# Nanobody substitutions against phosphoglycolate phosphatase

The target is chromosomal phosphoglycolate phosphatase from Bacillota.

Target sequence: MNIDSIIFDLDGTLWDSTEGVLESWNQTMEKFSEIRKELTVEDIKGVMGLTIEDIAVKLFPDLDDRQRLNIIKQCCEDECKLLEVKGGVLFPKLEEVLKELSKKYKLFIVSNCQCGYIEAFFKAHKLEEYFVDFENPGRTGLTKGENIKLVMERNNLKSSIYVGDTAGDQKAAKVAGIPFIYARYGFGEVNEYDYIMDSFEELLEIV

Starting nanobody, numbered sequentially along the chain: QVQLQESGGGLVQPGGSLRLSCAASGTTVSETSMGWYRQAPGKERELVASIMRGGTILYAESVEGRFTISRDNVKNTLYLQMNSLKPEDTAMYYCRDKLRMSWGQGTQVTVSS

Backbone model:
């Protein structure tokens, strides 16, 4: 494969943060009297990869927009604090594979998250050294596909591939005009992809 | 060809300060992701601080609040201000251009009473 770079989604592709996010969000929501719901693992998995606005609508349909955004913004802030300490569950052999890939390819993260989330991943797991750059809508206000293009342009990348686990990831790769590797072990179901893998280690055979 | 030249290392007492410099040529410090890394004897090289092309700054927890990374685009130089130095900060410090996958030669910092 003639590529110079690999761009990754984060949740469901590099780590599973579900437990930490669930714990953090339920703790945060105890602070809001208008909330009578305790979130489940299924609730968190069902919103992974969505924008913060879409998550708020899906989880709190009975609240108005201002209430939704206030609660979810606090949830996102609190989750970064918890995750940078506790970390998530890295998919098997993650660091070993990243180390090998970084010898041949420039590595990046583009994820639909708020500021601080990717930094928490790096801090908890000490993985920053493997990645050249990263981006998210919390900093740019751009869609995932637009952020992929932005990272490619500002780093002078000639040929990239995107690795993700949801239909939103596939659409983002299509917007950016690059091939898509579907991480089937993640959270989503995807029907259109250029390559598929059932473990992170399989990436070494694909690229 | 990227060239990174570190300077400013030396011997200091605990609680002291040093400022490391990394003069760059063949690359522009504002147009790449840059970082400072360190390696103590018998240990793996570790992140100290990095600044991404987009401006996001990361610090290792062990140095946060004590060290400050910055760059001077006019001098094309990356800096590391190190305050409140501790014996465990003793290491060889390396400048890195992450996009060009290039390392400097390193500068020794020794913190000893």
């Amino acid at each position: 494969m003639n590529i110079d770079s690999i761009i990754f989604d984060l949740d469901g592709t590099l780590w599973d943060s579900t437990e930490g996010v669930l714990e953090s969000w339920n703790q945060t929501m105890e602070k809001f009297s208008e909330i009578r719901k305790e979130l489940t693992v299924e609730d968190i998995k069902g919103v992974m990869g969505l924008t913060i606005e879409d998550i708020a609508v899906k989880l709190f349909p009975d609240l108005d927009d201002r209430q939704r955004l206030n609660i979810i913004k606090q949830c996102c802030e609190d989750e970064c604090k918890l995750l940078e300490v506790k970390g998530g569950v890295l998919f098997p052999k993650l660091e070993e594979v990243l180390k090998e890939l970084s010898k041949k390819y420039k590595l990046f993260i583009v994820s639909n998250c708020q500021c601080g989330y990717i930094e928490a991943f790096f801090k908890a797991h000490k993985l920053e050294e493997y990645f050249v750059d990263f981006e998210n809508p919390g900093r740019t206000g751009l869609t995932k596909g637009e952020n992929i293009k932005l990272v490619m342009e500002r780093n002078n990348l000639k040929s990239s591939i995107y690795v993700g686990d949801t239909a939103g990831d596939q659409k983002a790769a299509k917007v950016a005009g690059i091939p898509f590797i579907y991480a089937r072990y993640g959270f989503g179901e995807v029907n259109e992809y250029d390559y598929i893998m059932d473990s992170f280690e399989e990436l070494l055979e694909i690229v | 060809q990227v060239q990174l030249q570190e300077s400013g290392g030396g011997l200091v007492q605990p609680g002291g300060s040093l400022r490391l410099s990394c003069a760059a040529s063949g690359t522009t410090v504002s147009e790449t992701s840059m970082g400072w890394y360190r390696q103590a004897p018998g240990k793996e090289r570790e992140l100290v601080a990095s600044i991404m092309r987009g401006g996001t700054i990361l610090y290792a927890e062990s140095v946060e609040g004590r060290f400050t990374i910055s760059r001077d685009n006019v001098k094309n130089t990356l800096y590391l201000q190190m305050n409140s130095l501790k014996p465990e900060d003793t290491a060889m410090y390396y400048c890195r251009d992450k996009l060009r996958m290039s390392w400097g030669q390193g500068t020794q910092v020794t913190v000893s009473s």

All structures and outcomes here are computed predictions, and none has been confirmed by experiment.

1. Q: In the binder's CDR2, Leu58 rests against target Glu119 and Phe122. Does the leucine 58 to phenylalanine mutant lose affinity? A: No, it is predicted to gain affinity and becomes the current lead. Phe58 meets target Phe122 and Glu128, and pairing aromatic rings may outweigh losses elsewhere, including the salt bridge from binder Glu64 to target Lys123.

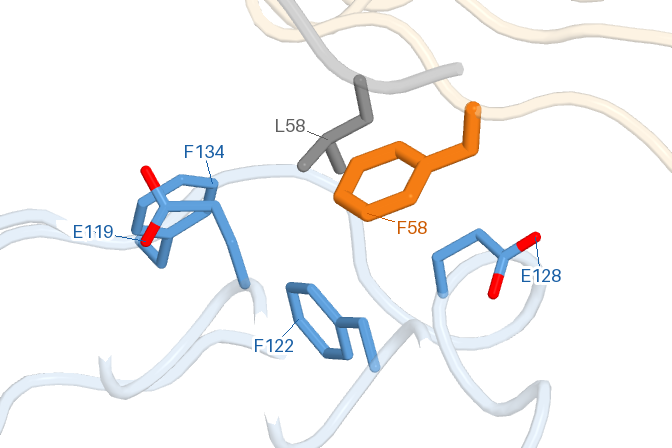
Leucine 58 to phenylalanine, with the old side chain gray, the new one orange, and target Glu119, Phe122, Glu128 and Phe134 blue. Only one of the repeated predictions is pictured each time, with dashes for its possible hydrogen bonds; the text follows the consensus of the predictions, so the two can differ.

2. Q: Binder Met52, also in CDR2, touches target Phe122, Glu128 and Phe134. Does the methionine 52 to tryptophan mutant bind more tightly than the current lead? A: No, far less tightly, by prediction. The mutant cannot be placed reliably on the target, perhaps because the double ring is too bulky for this site.

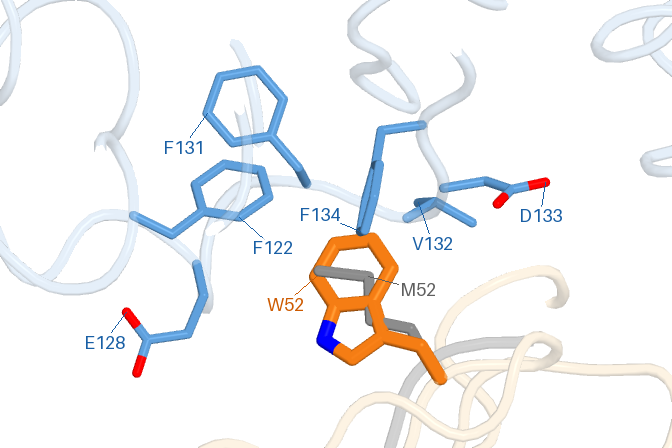
Methionine 52 to tryptophan, with target Phe122, Glu128, Val132 and Phe134.

3. Q: In CDR3, binder Leu99 lies against target Lys106, Val132 and Asn155. For leucine 99 to serine, which way does binding move? A: Downward: predicted binding deteriorates sharply. Ser99 makes a backbone hydrogen bond to target Lys106 but loses leucine's packing, which a small polar side chain probably cannot replace.

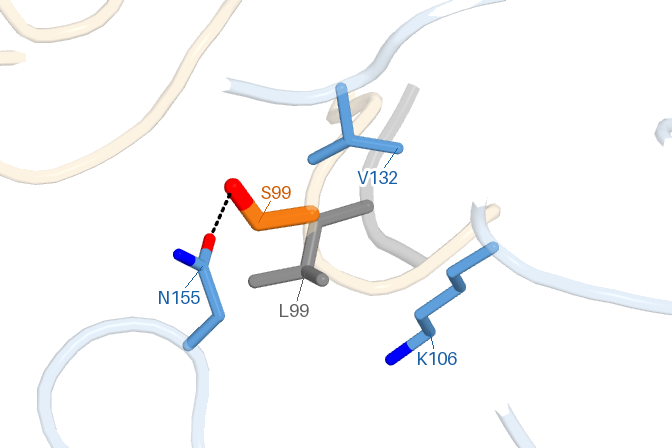
Leucine 99 to serine, with target Lys106, Val132 and Asn155.

4. Q: Binder Met52 still sits against target Phe122, Glu128 and Phe134. Is binding impaired by changing methionine 52 to phenylalanine? A: Not at all; predicted binding is greatly enhanced, and this mutant becomes the current lead. Phe52 keeps those neighbors and adds target Val132 and Asp133, while binder Phe58 reaches target Glu119. A single flat ring seems to fill this partly aromatic patch without tryptophan's excess bulk.

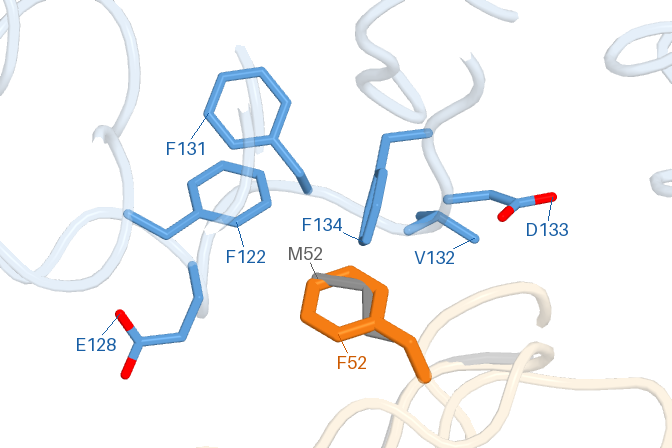
Methionine 52 to phenylalanine, with target Phe122, Glu128, Val132, Asp133 and Phe134.

5. Q: Binder Leu99 contacts target Lys106, Val132 and Asn155, and its backbone now hydrogen-bonds to that lysine. Would leucine 99 to arginine help or hurt the interaction? A: Hurt, and badly, in the prediction. Arg99 retains only the contact with target Val132. A long, positive side chain is probably ill suited to a spot beside the target's lysine.

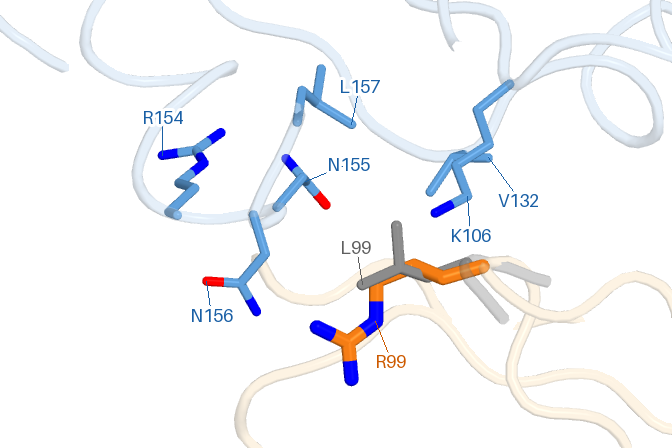
Leucine 99 to arginine, with target Lys106, Val132, Arg154 and Asn155.

6. Q: Binder Met101, in CDR3, only grazes target Ser102 and Lys106. Would the methionine 101 to histidine mutant bind less well than the current lead? A: Yes, it is expected to bind less well. His101 brushes the same residues just as lightly, so the contacts do not explain the decline.

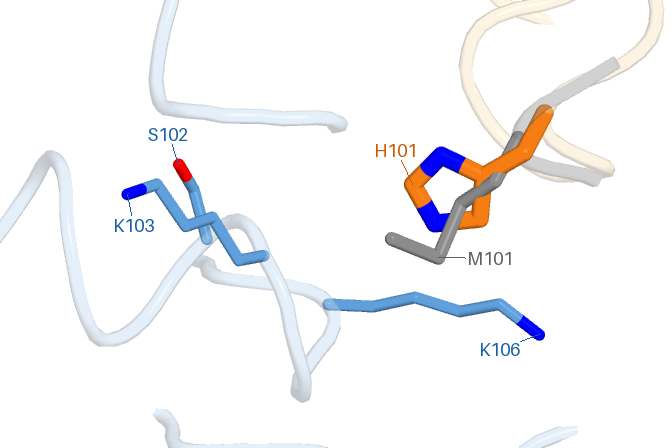
Methionine 101 to histidine, with target Ser102, Lys103 and Lys106.

7. Q: Binder Phe58 now spans target Glu119, Phe122, Lys123 and Glu128. Does the phenylalanine 58 to leucine mutant lose affinity? A: Yes, predicted affinity is lost. Leu58 touches only target Phe122 and Glu128. Binder Glu64 regains its salt bridge to target Lys123, and binder Gly54 its backbone hydrogen bond to target Arg139, but the ring's coverage of this helical surface appears to be worth more.

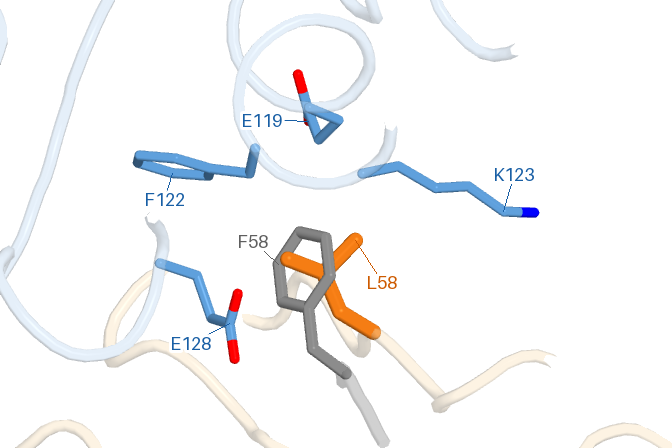
Phenylalanine 58 to leucine, with target Glu119, Phe122, Lys123 and Glu128.

8. Q: Binder Ser33 in CDR1 hydrogen-bonds to the backbone of target Val132, and binder Ser50 in CDR2 skims target Glu128. With serine 33 to lysine and serine 50 to arginine together, in which direction does binding change? A: Downward: computed binding deteriorates greatly. Arg50 forms a salt bridge with target Glu128. Lys33 hydrogen-bonds to the backbone of target Glu128 and Phe131, while binder Lys98 loses its own bonds there. The long, positive newcomers may displace an existing arrangement, though neither can be blamed alone.

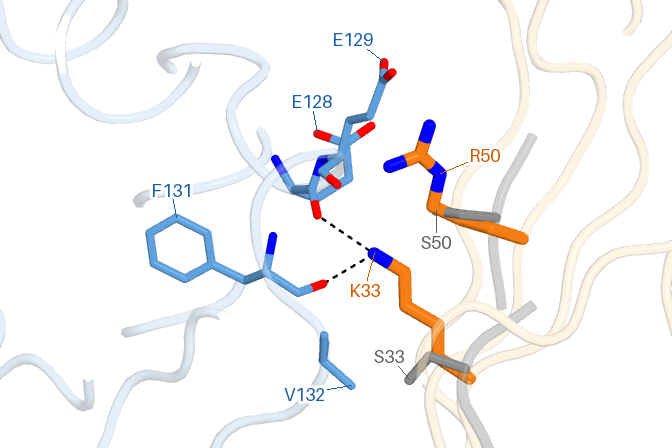
Serine 33 to lysine and serine 50 to arginine, with target Glu128, Glu129, Phe131 and Val132.

9. Q: In the current lead, binder Ser33 has its hydrogen bond to the backbone of target Val132. Is binding impaired by changing serine 33 to glycine? A: No, predicted binding is roughly preserved, though the substitution is not carried forward. Gly33 makes no stable contact with the target, which suggests that the serine's bond contributes little.

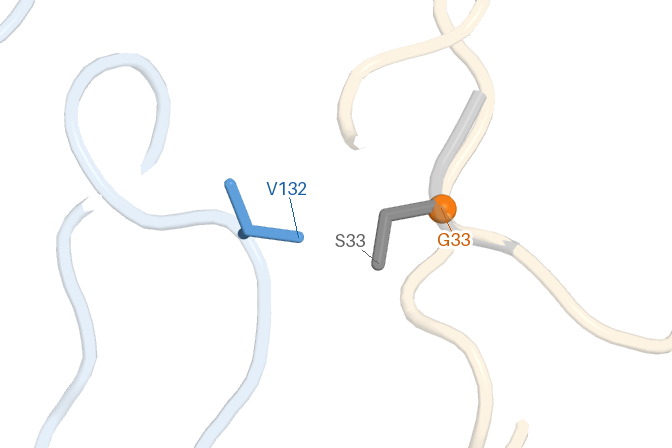
Serine 33 to glycine, with target Val132.

10. Q: Binder Ser33 bonds to target Val132, and binder Phe58 covers target Glu119, Phe122, Lys123 and Glu128. Would serine 33 to methionine plus phenylalanine 58 to histidine help or hurt? A: The pair is predicted to hurt severely. No dependable bound arrangement emerges. Crowding at position 33 or a more polar ring at 58 could be responsible, but their effects cannot be separated.

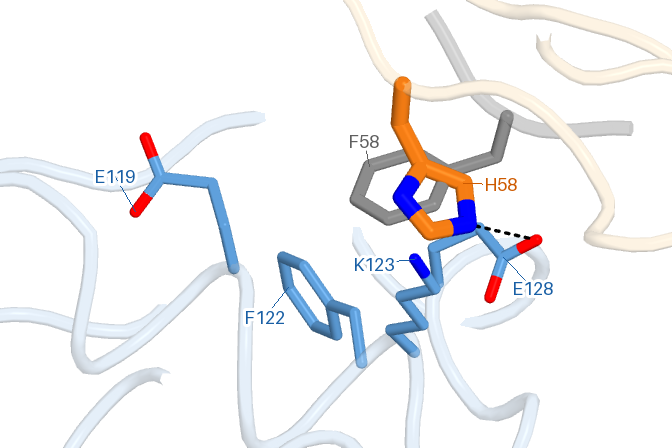
Phenylalanine 58 to histidine, with target Glu119, Phe122, Lys123 and Glu128.

11. Q: Binder Phe58 lies on that same helical patch, and binder Leu99 on target Lys106, Val132 and Asn155. Would a mutant combining phenylalanine 58 to aspartate with leucine 99 to tyrosine bind less well than the current lead? A: Yes, far less well, as modelled. Its position on the target is uncertain. Aspartate may be repelled by target Glu119 and Glu128, and tyrosine may be too large for leucine's place, but neither is tested alone.

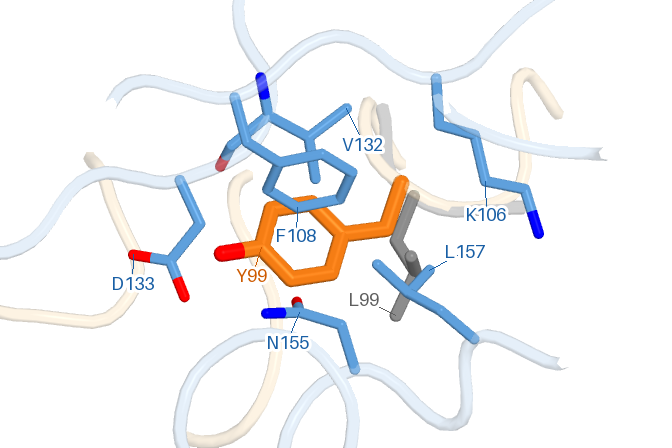
Leucine 99 to tyrosine, overlaid on the earlier design's pose, with target Lys106, Phe108, Val132 and Asn155.

12. Q: Binder Leu99 nestles among target Lys106, Val132 and Asn155. Does the leucine 99 to valine mutant lose affinity? A: Yes, a large loss is predicted. Val99 keeps the backbone hydrogen bond to target Lys106 and still touches Val132 and Asn155, but no longer leans on the lysine. Binder Phe52 also loses contact with target Phe122. Being hydrophobic is apparently not enough here; leucine's reach and shape seem to matter.

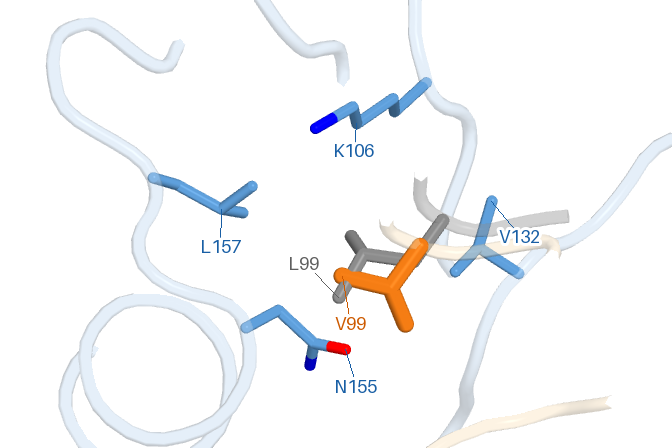
Leucine 99 to valine, with target Lys106, Val132, Asn155 and Leu157.

13. Q: In CDR2, binder Arg53 lies against the similarly charged target Arg154 and hydrogen-bonds to its backbone, while binder Gly54 has no lasting contact. With arginine 53 to isoleucine and glycine 54 to leucine, which way does binding go? A: Upward: predicted binding improves, and both substitutions join the current lead. Ile53 touches target Asp133, and Leu54 settles against target Arg139 and Arg154. Relief of charge repulsion, added packing, or both could account for the gain.

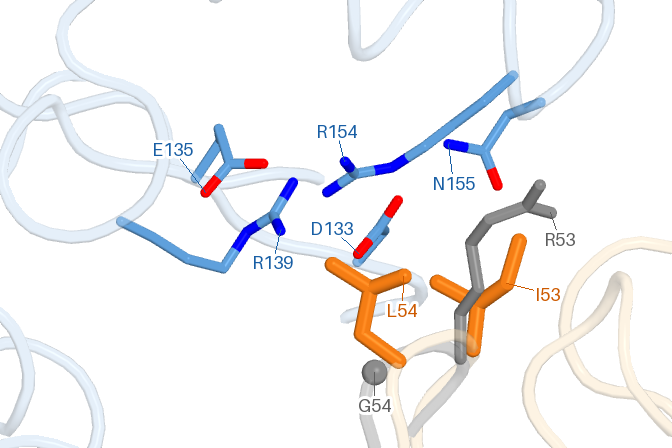
Arginine 53 to isoleucine and glycine 54 to leucine, with target Asp133, Arg139 and Arg154.

14. Q: Binder Phe52 contacts target Phe122, Glu128, Val132, Asp133 and Phe134. Is binding impaired by changing phenylalanine 52 to leucine? A: Yes, modelled binding is impaired. Leu52 holds only target Val132 and Phe134, and binder Phe58 loses target Glu119. The smaller side chain seems unable to bridge from the target's loop to its helical surface.

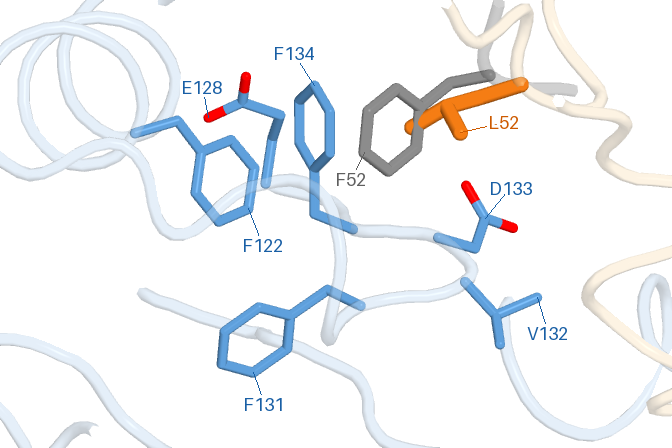
Phenylalanine 52 to leucine, with target Phe122, Glu128, Val132, Asp133 and Phe134.

15. Q: Binder Ser50 just reaches target Glu128, and binder Phe52 lies between target Phe122, Glu128 and the Val132 to Phe134 loop segment. Would serine 50 to arginine with phenylalanine 52 to leucine help or hurt? A: Hurt, by a wide predicted margin. The complex cannot be modelled with confidence. Since Leu52 alone costs less, Arg50 probably adds harm in this setting, perhaps by crowding the interface.

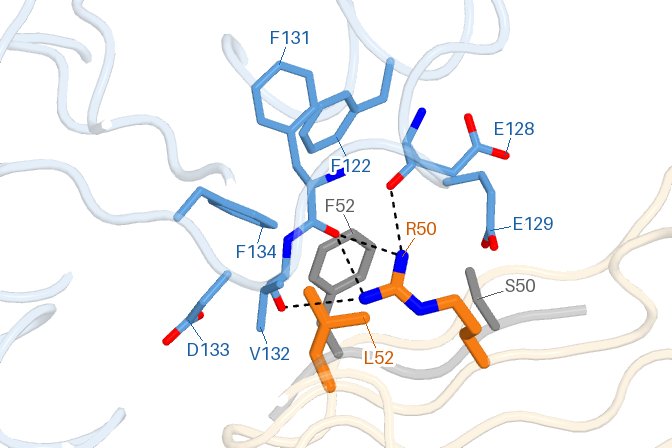
Serine 50 to arginine and phenylalanine 52 to leucine, with target Phe122, Glu128, Glu129 and Phe134.

16. Q: Binder Phe58 now rests on target Glu119, Phe122 and Glu128. Would the phenylalanine 58 to asparagine mutant bind less well than the current lead? A: Yes, less well, according to the prediction. Asn58 touches only target Glu128. A short polar amide is probably a poor substitute for a ring beside target Phe122.

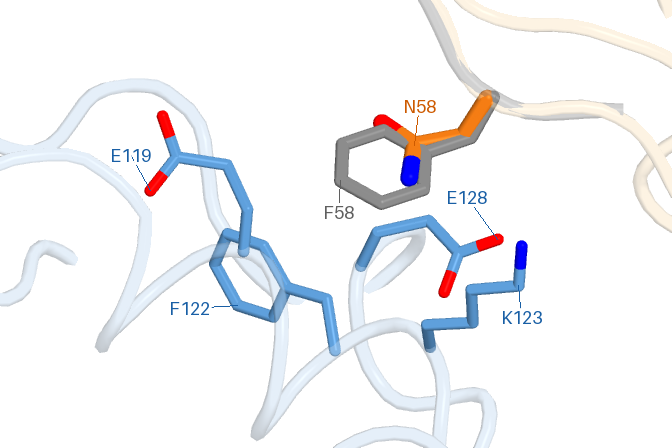
Phenylalanine 58 to asparagine, with target Glu119, Phe122, Lys123 and Glu128.

17. Q: Binder Leu99 remains against target Lys106, Val132 and Asn155. Does the leucine 99 to glutamate substitution help or hurt the interaction? A: It is predicted to hurt a great deal. Glu99 touches target Asn155 and makes a backbone hydrogen bond to target Lys106, but forms no salt bridge and gives up the packing on Lys106 and Val132. The site seems to need nonpolar contact more than an opposite charge.

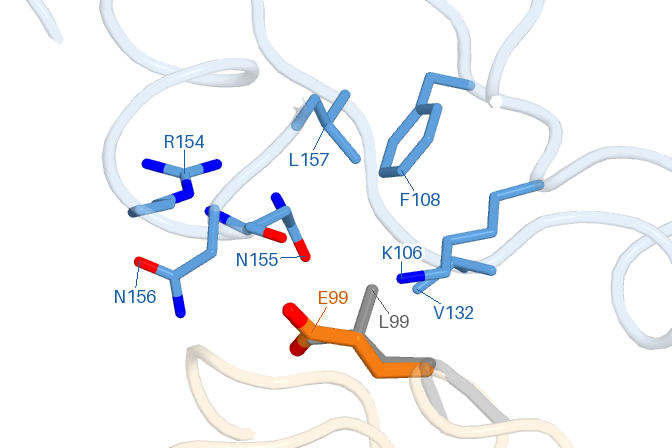
Leucine 99 to glutamate, with target Lys106, Phe108, Val132 and Asn155.

18. Q: Binder Ile53 sits against target Asp133. Would the isoleucine 53 to phenylalanine mutant bind less well than the current lead? A: Yes, it is expected to bind far less well. Phe53 contacts target Arg154 in place of Asp133. The ring may fit poorly where the branched side chain sits, though this exchange of neighbors hardly explains so large a drop.

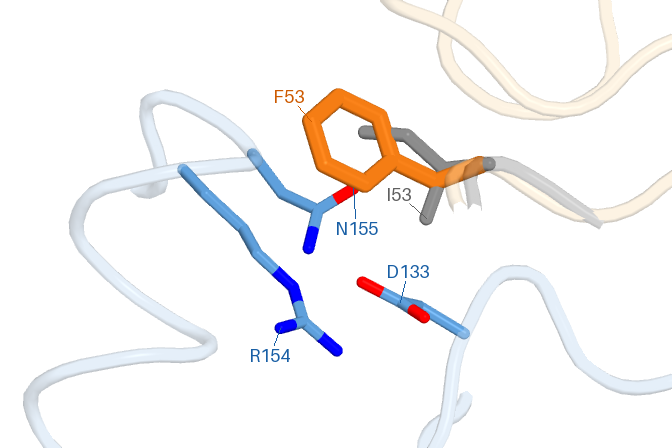
Isoleucine 53 to phenylalanine, with target Asp133, Arg154 and Asn155.

The best design overall is mutant 13, which carries methionine 52 to phenylalanine, arginine 53 to isoleucine, glycine 54 to leucine and leucine 58 to phenylalanine, all in CDR2. It is predicted to bind far better than the starting nanobody, and its interface is modelled with confidence.

Final sequence: QVQLQESGGGLVQPGGSLRLSCAASGTTVSETSMGWYRQAPGKERELVASIFILGTIFYAESVEGRFTISRDNVKNTLYLQMNSLKPEDTAMYYCRDKLRMSWGQGTQVTVSS

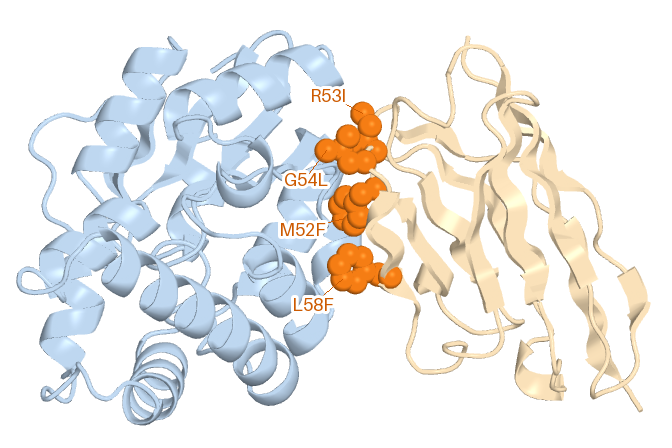
The whole final complex, with the target pale blue, the binder pale orange and the side chains that differ from the start as orange spheres.

Against this target, the predictions favor closely fitted hydrophobic side chains at binder positions 52, 58 and 99. Phenylalanine is the best residue tried at 52, where it links target Phe122 and Glu128 to the loop from Val132 to Phe134, and at 58, where it covers target Glu119, Phe122 and Glu128. Position 99 favors leucine against target Lys106, Val132 and Asn155. Binder Ile53 and Leu54 are favored as a pair near target Asp133, Arg139 and Arg154. Around this core, binder Lys98 hydrogen-bonds to the target's backbone, position 33 accepts serine or glycine, and methionine fares better than histidine at 101.

The predictions argue against tryptophan or leucine at binder position 52, phenylalanine at 53, smaller or polar residues at 58, and every replacement tried at 99. Long side chains at 33 and 50 also look unfavorable, although they appear only in combinations. Despite the many charged residues on this part of the target, the predictions favor preserving nonpolar fit over gaining a salt bridge.